# Substitutions in a nanobody against a bacterial SnoaL-like protein

The starting design was a 119-residue nanobody (VHH), modeled against a bacterial SnoaL-like domain-containing protein.

Starting design: EVQLVESGGGLVQAGGSLRLSCAASGFTVSSYIMGWYRQAPGKQRVVVASINRGGITPYANSVKGRFTISRDNAKNTVYLQMNSLKPEDTAVYYCARMLNNFLADVDSWGQGTQVTVSS

Target: MDLDILTQPAVRLAIEALQHGDHAGWMAQFSADATLTDDGLPANFHKFSEHAMGHERFTSIDRVENHGLDVYGGFHSDRWGDFNTYFKFQLDVNGKIRQLDIGQDS

The predicted pose of the binder on its target:
Amino acid sequence: MDLDILTQPAVRLAIEALQHGDHAGWMAQFSADATLTDDGLPANFHKFSEHAMGHERFTSIDRVENHGLDVYGGFHSDRWGDFNTYFKFQLDVNGKIRQLDIGQDS
Amino acid sequence: EVQLVESGGGLVQAGGSLRLSCAASGFTVSSYIMGWYRQAPGKQRVVVASINRGGITPYANSVKGRFTISRDNAKNTVYLQMNSLKPEDTAVYYCARMLNNFLADVDSWGQGTQVTVSS
Repeated sequence: MDLDILTQPAVRLAIEALQHGDHAGWMAQFSADATLTDDGLPANFHKFSEHAMGHERFTSIDRVENHGLDVYGGFHSDRWGDFNTYFKFQLDVNGKIRQLDIGQDS
Repeated sequence: EVQLVESGGGLVQAGGSLRLSCAASGFTVSSYIMGWYRQAPGKQRVVVASINRGGITPYANSVKGRFTISRDNAKNTVYLQMNSLKPEDTAVYYCARMLNNFLADVDSWGQGTQVTVSS
């Protein structure tokens, strides 16, 4: 999978870490107070980060929007199977990810 | 005490329809993420549909367009309408109170109801 389409460094490094199940690499891209939403509702970022690594991954990156911050693609979950997803990132002033919004894309 | 009781399973010919019901007690279904899972013989239990507190209803690709999850808050009951059934839909179907949607972690399970789709 070619991640060069991901032009925001923190986003590319976070998704690269996700693809390799690299929890430490994933956490390194997020601020200490990072938050998560799941289908628009608040969710536990640390629980997601702990449980997703090695079990959840993109199978394709289909498009990137919003200046490299909104990522859409095919995704694999051990429990949902394959589906289309969005990962929408918001960065803080230091370039760390402060908020991640995830869910199934129609 | 949290209880989830599924009903409505059975034998149906391919192309047919079934409606599963999940009667919940000990909690209010509208305050939780509720889901339907299925387990075919020799396979892992996987989620096919969920409904969150805001009414968002994601579906597994294999059932999208054929299955509809809904809830009736007055009856504290969750439904799965299954249309255009295929032999591949044969499984034990479980109602679940979920902890999160994307990871599909489960807090409480029902006992399951068998759905068998014959060709």

Residues are numbered sequentially along each chain, not by an antibody scheme. In CDR3, binder F102 sat among target F48, F75, F83, F87 and I102, while binder D105 paired with target K47 and R79. CDR2 lay against target D39, L41, W80 and Q104. All structures and effects on binding were computed estimates, and none was tested experimentally.

Each mutant was compared with the parent sequence, the best design at that point.

## N101→S

With N101→S, the binder was predicted to bind more strongly. Both residues at this CDR3 position hydrogen-bonded to target D39 and, through their backbone, to D38 and W80, so the contacts did not explain the gain. The substitution was carried forward.

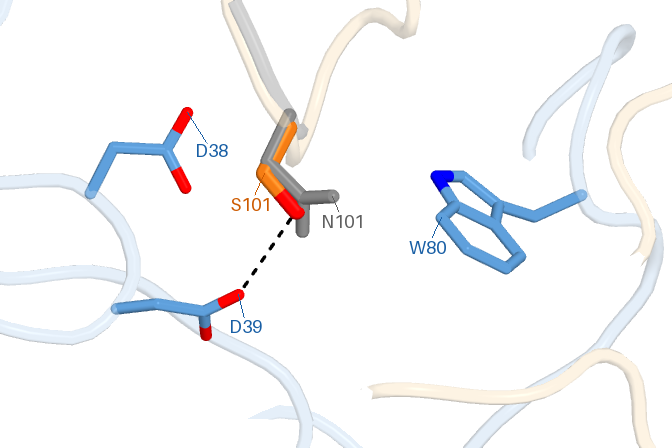
N101→S, with the old side chain in gray, the new one in orange, and target D38, D39 and W80 in blue. In every panel, a dashed line is a polar contact in that particular model; only those that persist from model to model count as bonds in the text.

## P58→L and S101→T

Against the target, P58→L with S101→T made for a better predicted binder. In CDR2, leucine kept proline's contacts with target W80 and Q104 and also reached F83. Threonine retained the backbone bonds, lost the bond to target D39 and rested against W80.

The pose shifted, bringing binder I33 onto target L41 and breaking the backbone bond between binder V47 and target R79. Added nonpolar contact may have helped, but neither substitution was tested alone. Both entered the parent sequence.

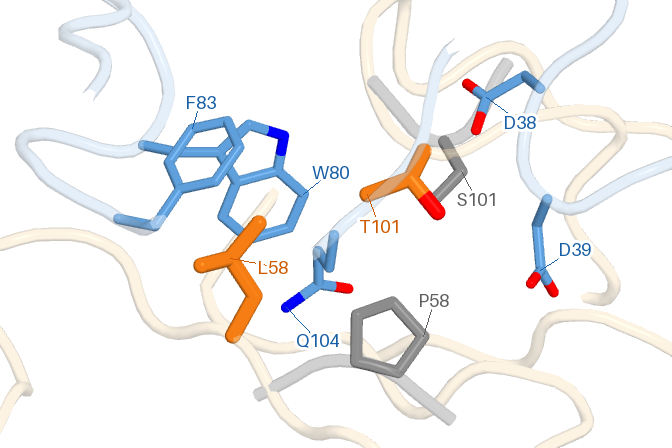
P58→L and S101→T with target D38, D39, W80, F83 and Q104.

## D105→E

In silico, D105→E left affinity about the same. Either acid at this CDR3 position formed a salt bridge with target K47, suggesting that the pairing tolerated extra length. D105 was retained.

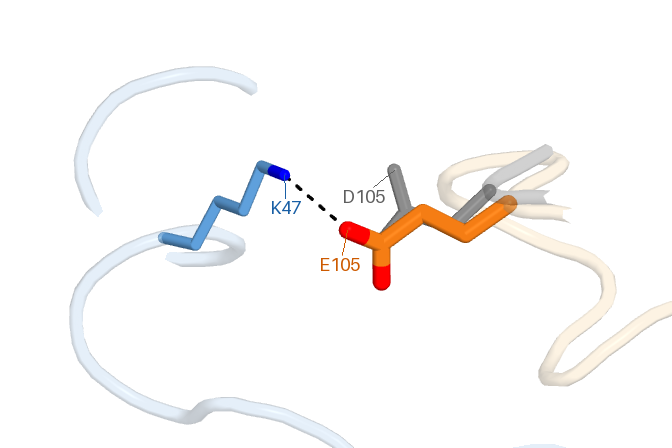
D105→E beside target K47.

## L103→K

The predicted affinity with L103→K roughly equaled that of the parent sequence. This CDR3 leucine had touched target K47, F48 and H51. Lysine lost the F48 contact and gained a backbone bond to target R79, while binder D105 lost its salt bridge. These changes may have offset one another, and L103 stayed.

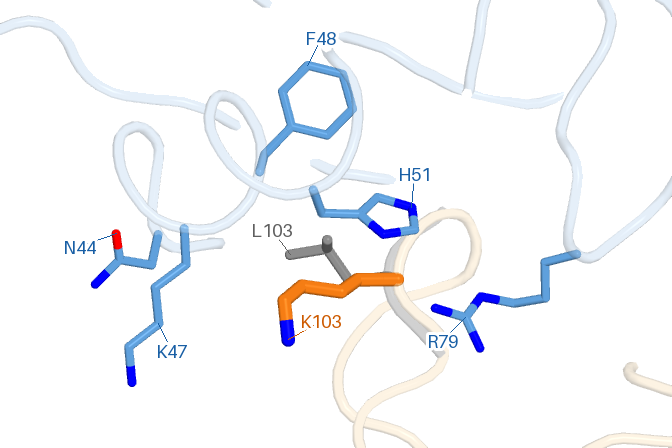
L103→K near target K47, F48, H51 and R79.

## L103→S

With L103→S, the binder was expected to bind less strongly. Serine also made the backbone bond to target R79, but gave up all packing against K47, F48 and H51. Unlike lysine, it probably had too little hydrocarbon to cover this surface. It was not kept.

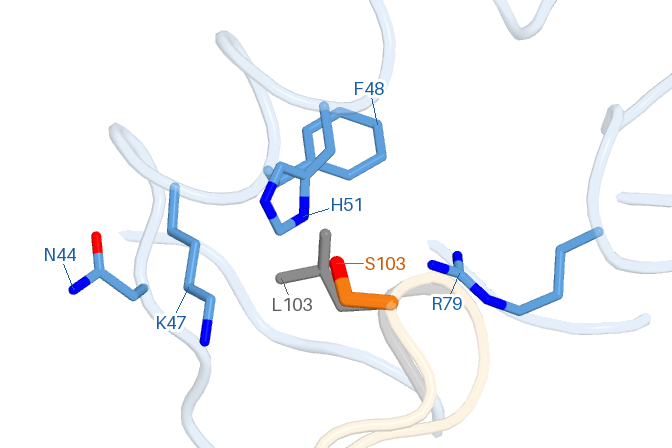
L103→S with target K47, F48, H51 and R79.

## T101→P and D105→R

Together, T101→P and D105→R made for a far worse binder in the model. Proline, which has no backbone NH, lay against target D38 and D39 but lost the hydrogen bond to D38. Arginine removed the salt bridge to target K47 and found no steady partner. Either loss could have mattered, and both substitutions were dropped.

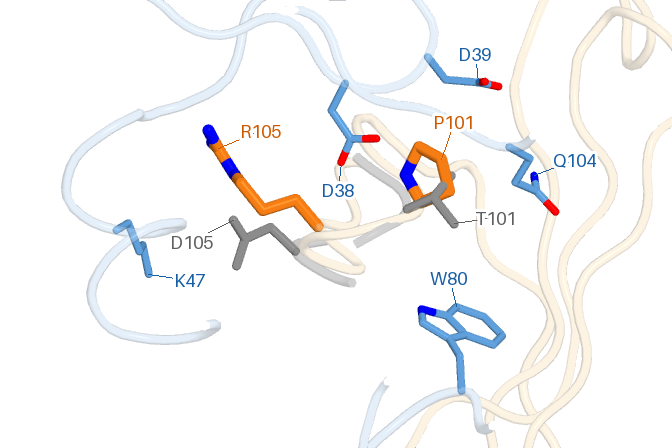
T101→P and D105→R with target D38, D39, K47 and W80.

## S50→W and F102→S

In silico, S50→W with F102→S lowered affinity sharply. Binder S50, in CDR2, had touched target W80, and F102 had filled the largely aromatic pocket. The mutant could not be placed reliably, so crowding at one site and an emptied pocket at the other remained conjectures. The parent sequence stood.

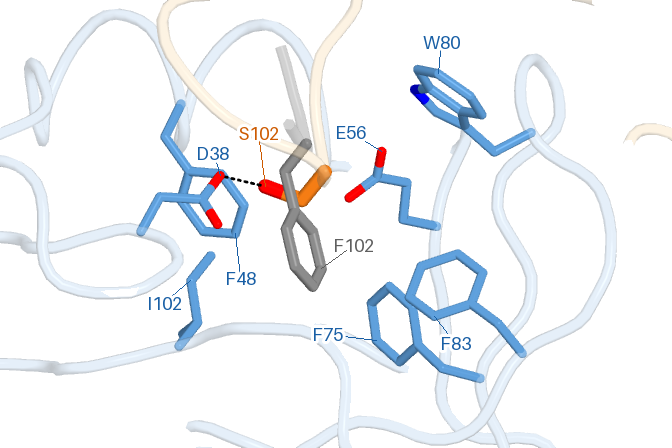
F102→S with target F48, F75, F83 and I102.

## I56→Y

The computed affinity with I56→Y was close to that of the parent sequence. This CDR2 position traded contact with target Q104 for packing and a hydrogen bond at target S106, apparently an even exchange. I56 was retained.

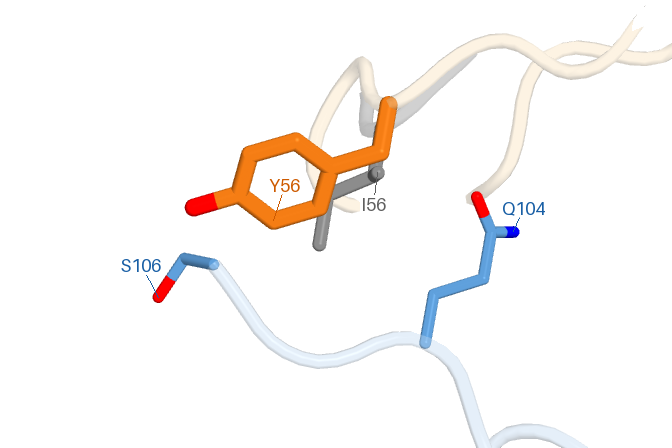
I56→Y beside target Q104 and S106.

## L58→N and M98→L

With L58→N and M98→L, the binder was predicted to bind much less strongly. Asparagine still touched target W80 and Q104 but no longer reached F83. In CDR3, M98 had only grazed target W80, and L98 made no steady contact. A polar amide facing aromatic rings was a plausible cause, although the two effects were not separated. Neither substitution was kept.

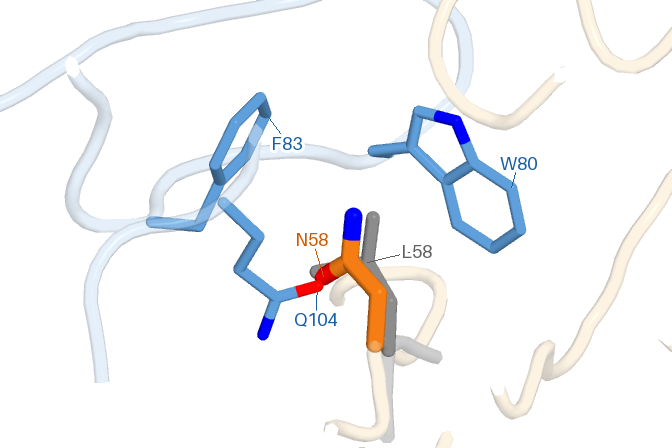
L58→N with target W80, F83 and Q104.

## L103→I

Against the target, L103→I made for an essentially unchanged binder in the model. Isoleucine held on to target K47 and F48, lost H51 and added a backbone bond to R79. A similar aliphatic side chain seemed sufficient, and L103 stayed.

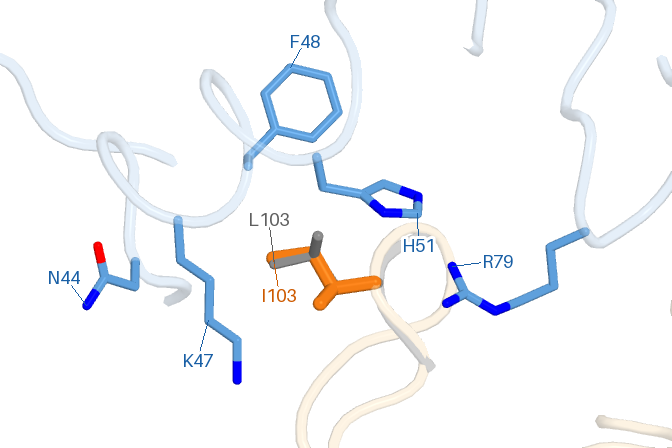
L103→I near target K47, F48, H51 and R79.

## S50→W

In silico, S50→W alone lowered affinity. Tryptophan touched target Q104 as well as W80, and binder T101 gained hydrogen bonds. However, binder L58, T101 and F102 lost contacts with target Q104, W80 and R79, respectively. The large ring probably disturbed its neighbors, and it was dropped.

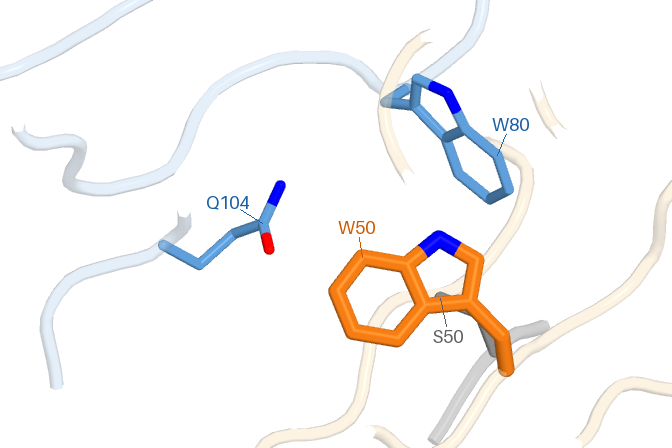
S50→W beside target W80 and Q104.

## S50→F and R53→I

The predicted affinity with S50→F and R53→I trailed far behind that of the parent sequence. In CDR2, R53 had bonded to the backbone of target D39 and lain against L41. No dependable pose emerged to explain the drop, though bulk beside target W80 was again a suspect. The pair was discarded.

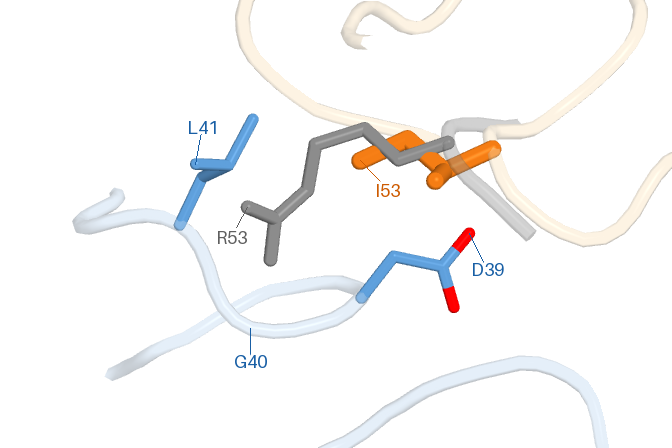
R53→I with target D39, G40 and L41.

## R53→N

With R53→N, the binder was expected to bind about as strongly. Asparagine only brushed target D39, giving up arginine's hydrogen bond and its contact with target L41. Those interactions therefore appeared dispensable, although R53 remained in the parent sequence.

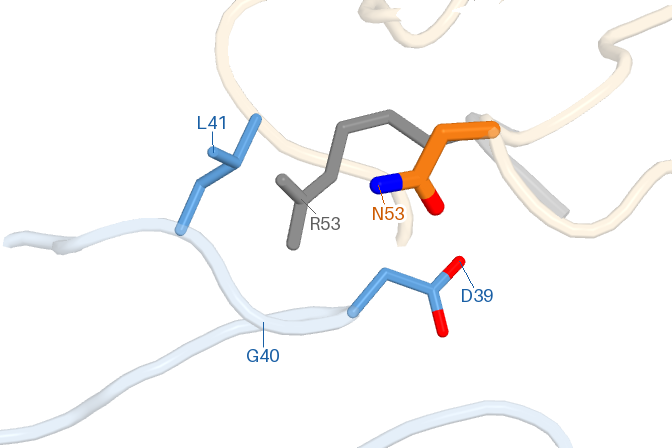
R53→N near target D39, G40 and L41.

## I33→L

Against the target, I33→L made for a comparable predicted binder. This CDR1 position lost its contact with target L41 and gained no steady replacement, suggesting that the contact contributed little. I33 was retained.

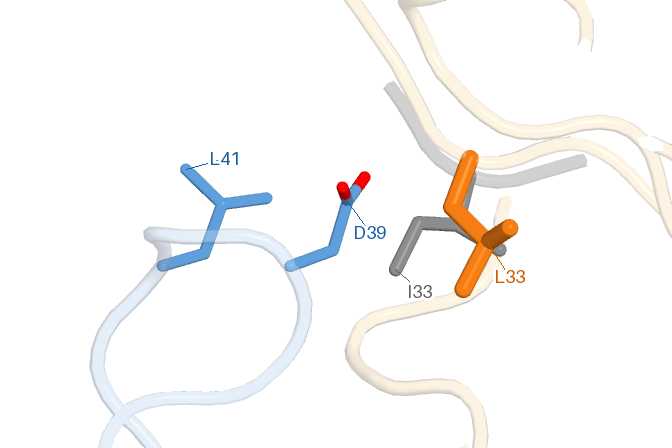
I33→L beside target D39 and L41.

## F102→R

In silico, F102→R left affinity roughly unchanged. Arginine kept the backbone bonds to target D38 and R79 and still lay against F48, F83 and I102. It lost contacts including target F75 and F87, but hydrogen-bonded to T85, Q104 and the G103 backbone. These polar partners may have compensated for placing a charge in the pocket. F102 stayed.

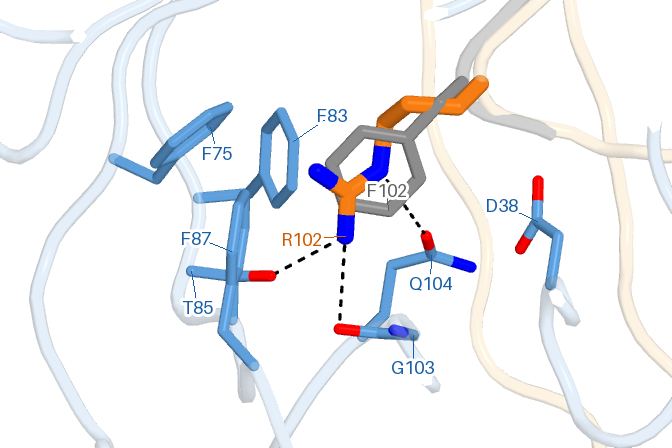
F102→R with target F75, F83, T85, F87, G103 and Q104.

## R53→M and L58→W

The modeled affinity with R53→M and L58→W fell far below that of the parent sequence. Methionine kept contact with target L41 but lost the bond to D39. Tryptophan retained leucine's partners and added a hydrogen bond to target Q104. Despite gains at binder N61 and D105, binder N52, I56 and F102 each lost a contact.

Because R53→N had been tolerated, bulk at position 58 was the likelier cause, though it was not isolated. Neither substitution was kept.

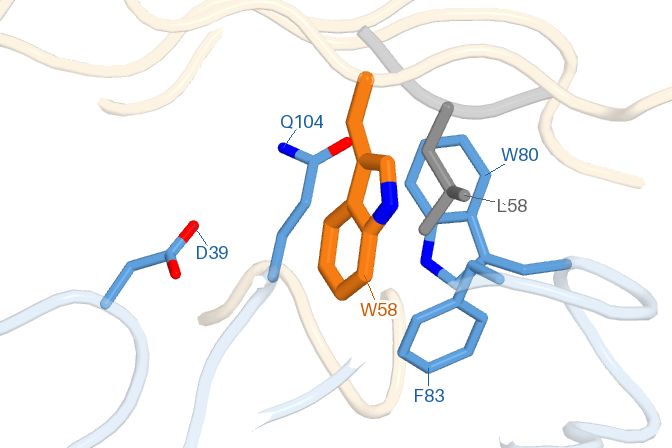
L58→W with target D39, W80, F83 and Q104.

## F102→L

With F102→L, the binder was predicted to bind more strongly. Leucine gave up target F48, F75 and F87, kept D38, F83, I102 and G103, and added a backbone bond to W80. Next door, binder L103 lost target K47 but gained contact with L36 and a backbone bond to D38. The smaller side chain may have let the loop settle into better hydrogen bonding. The substitution was carried forward.

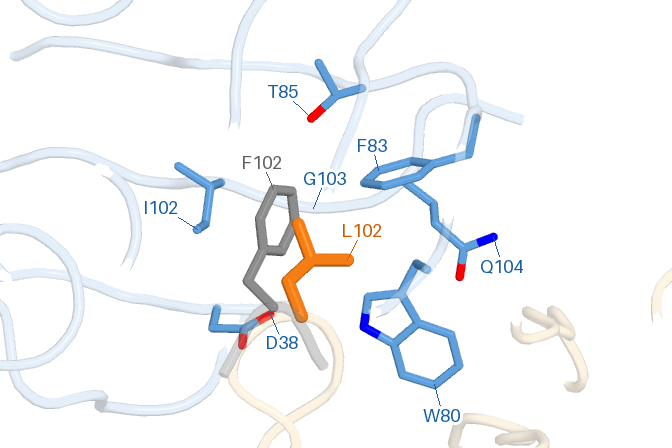
F102→L with target D38, W80, F83, I102 and G103.

## P58→L, N101→T and F102→L combined

The best design carried these three substitutions. It was predicted to bind far better than the starting design, and its interface was modeled with confidence.

Final design: EVQLVESGGGLVQAGGSLRLSCAASGFTVSSYIMGWYRQAPGKQRVVVASINRGGITLYANSVKGRFTISRDNAKNTVYLQMNSLKPEDTAVYYCARMLNTLLADVDSWGQGTQVTVSS

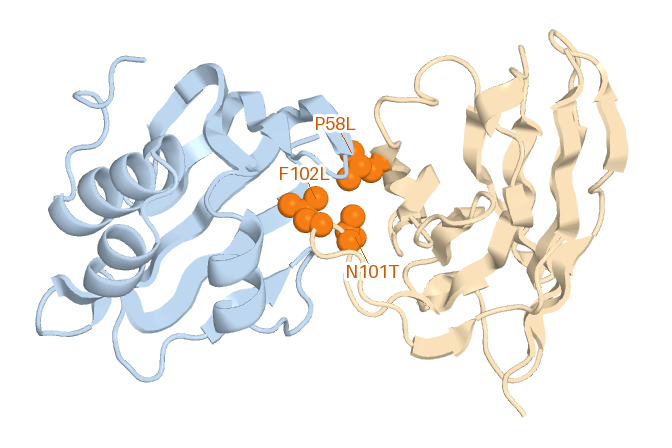
The final complex, with the target in pale blue, the binder in pale orange and side chains that differ from the start as orange spheres.

The predictions favored a CDR3 whose backbone at positions 101–103 hydrogen-bonded to target D38, R79 and W80. A small hydroxyl-bearing side chain suited binder position 101. At 102, leucine did better than phenylalanine despite touching less of the pocket, while arginine was tolerated. Position 103 appeared to need a substantial hydrocarbon portion, accepting leucine, isoleucine or lysine but faring worse with serine.

In CDR2, the favored designs had leucine at 58 against target W80 and F83, and a small residue at 50. Either acid served at binder position 105, opposite target K47, and positions 33, 53 and 56 tolerated the single substitutions tried. The predictions argued against a bulky aromatic at 50. With less certainty, because they were tested only in pairs, they also disfavored asparagine or tryptophan at 58, proline at 101, serine at 102 and a positive charge at 105.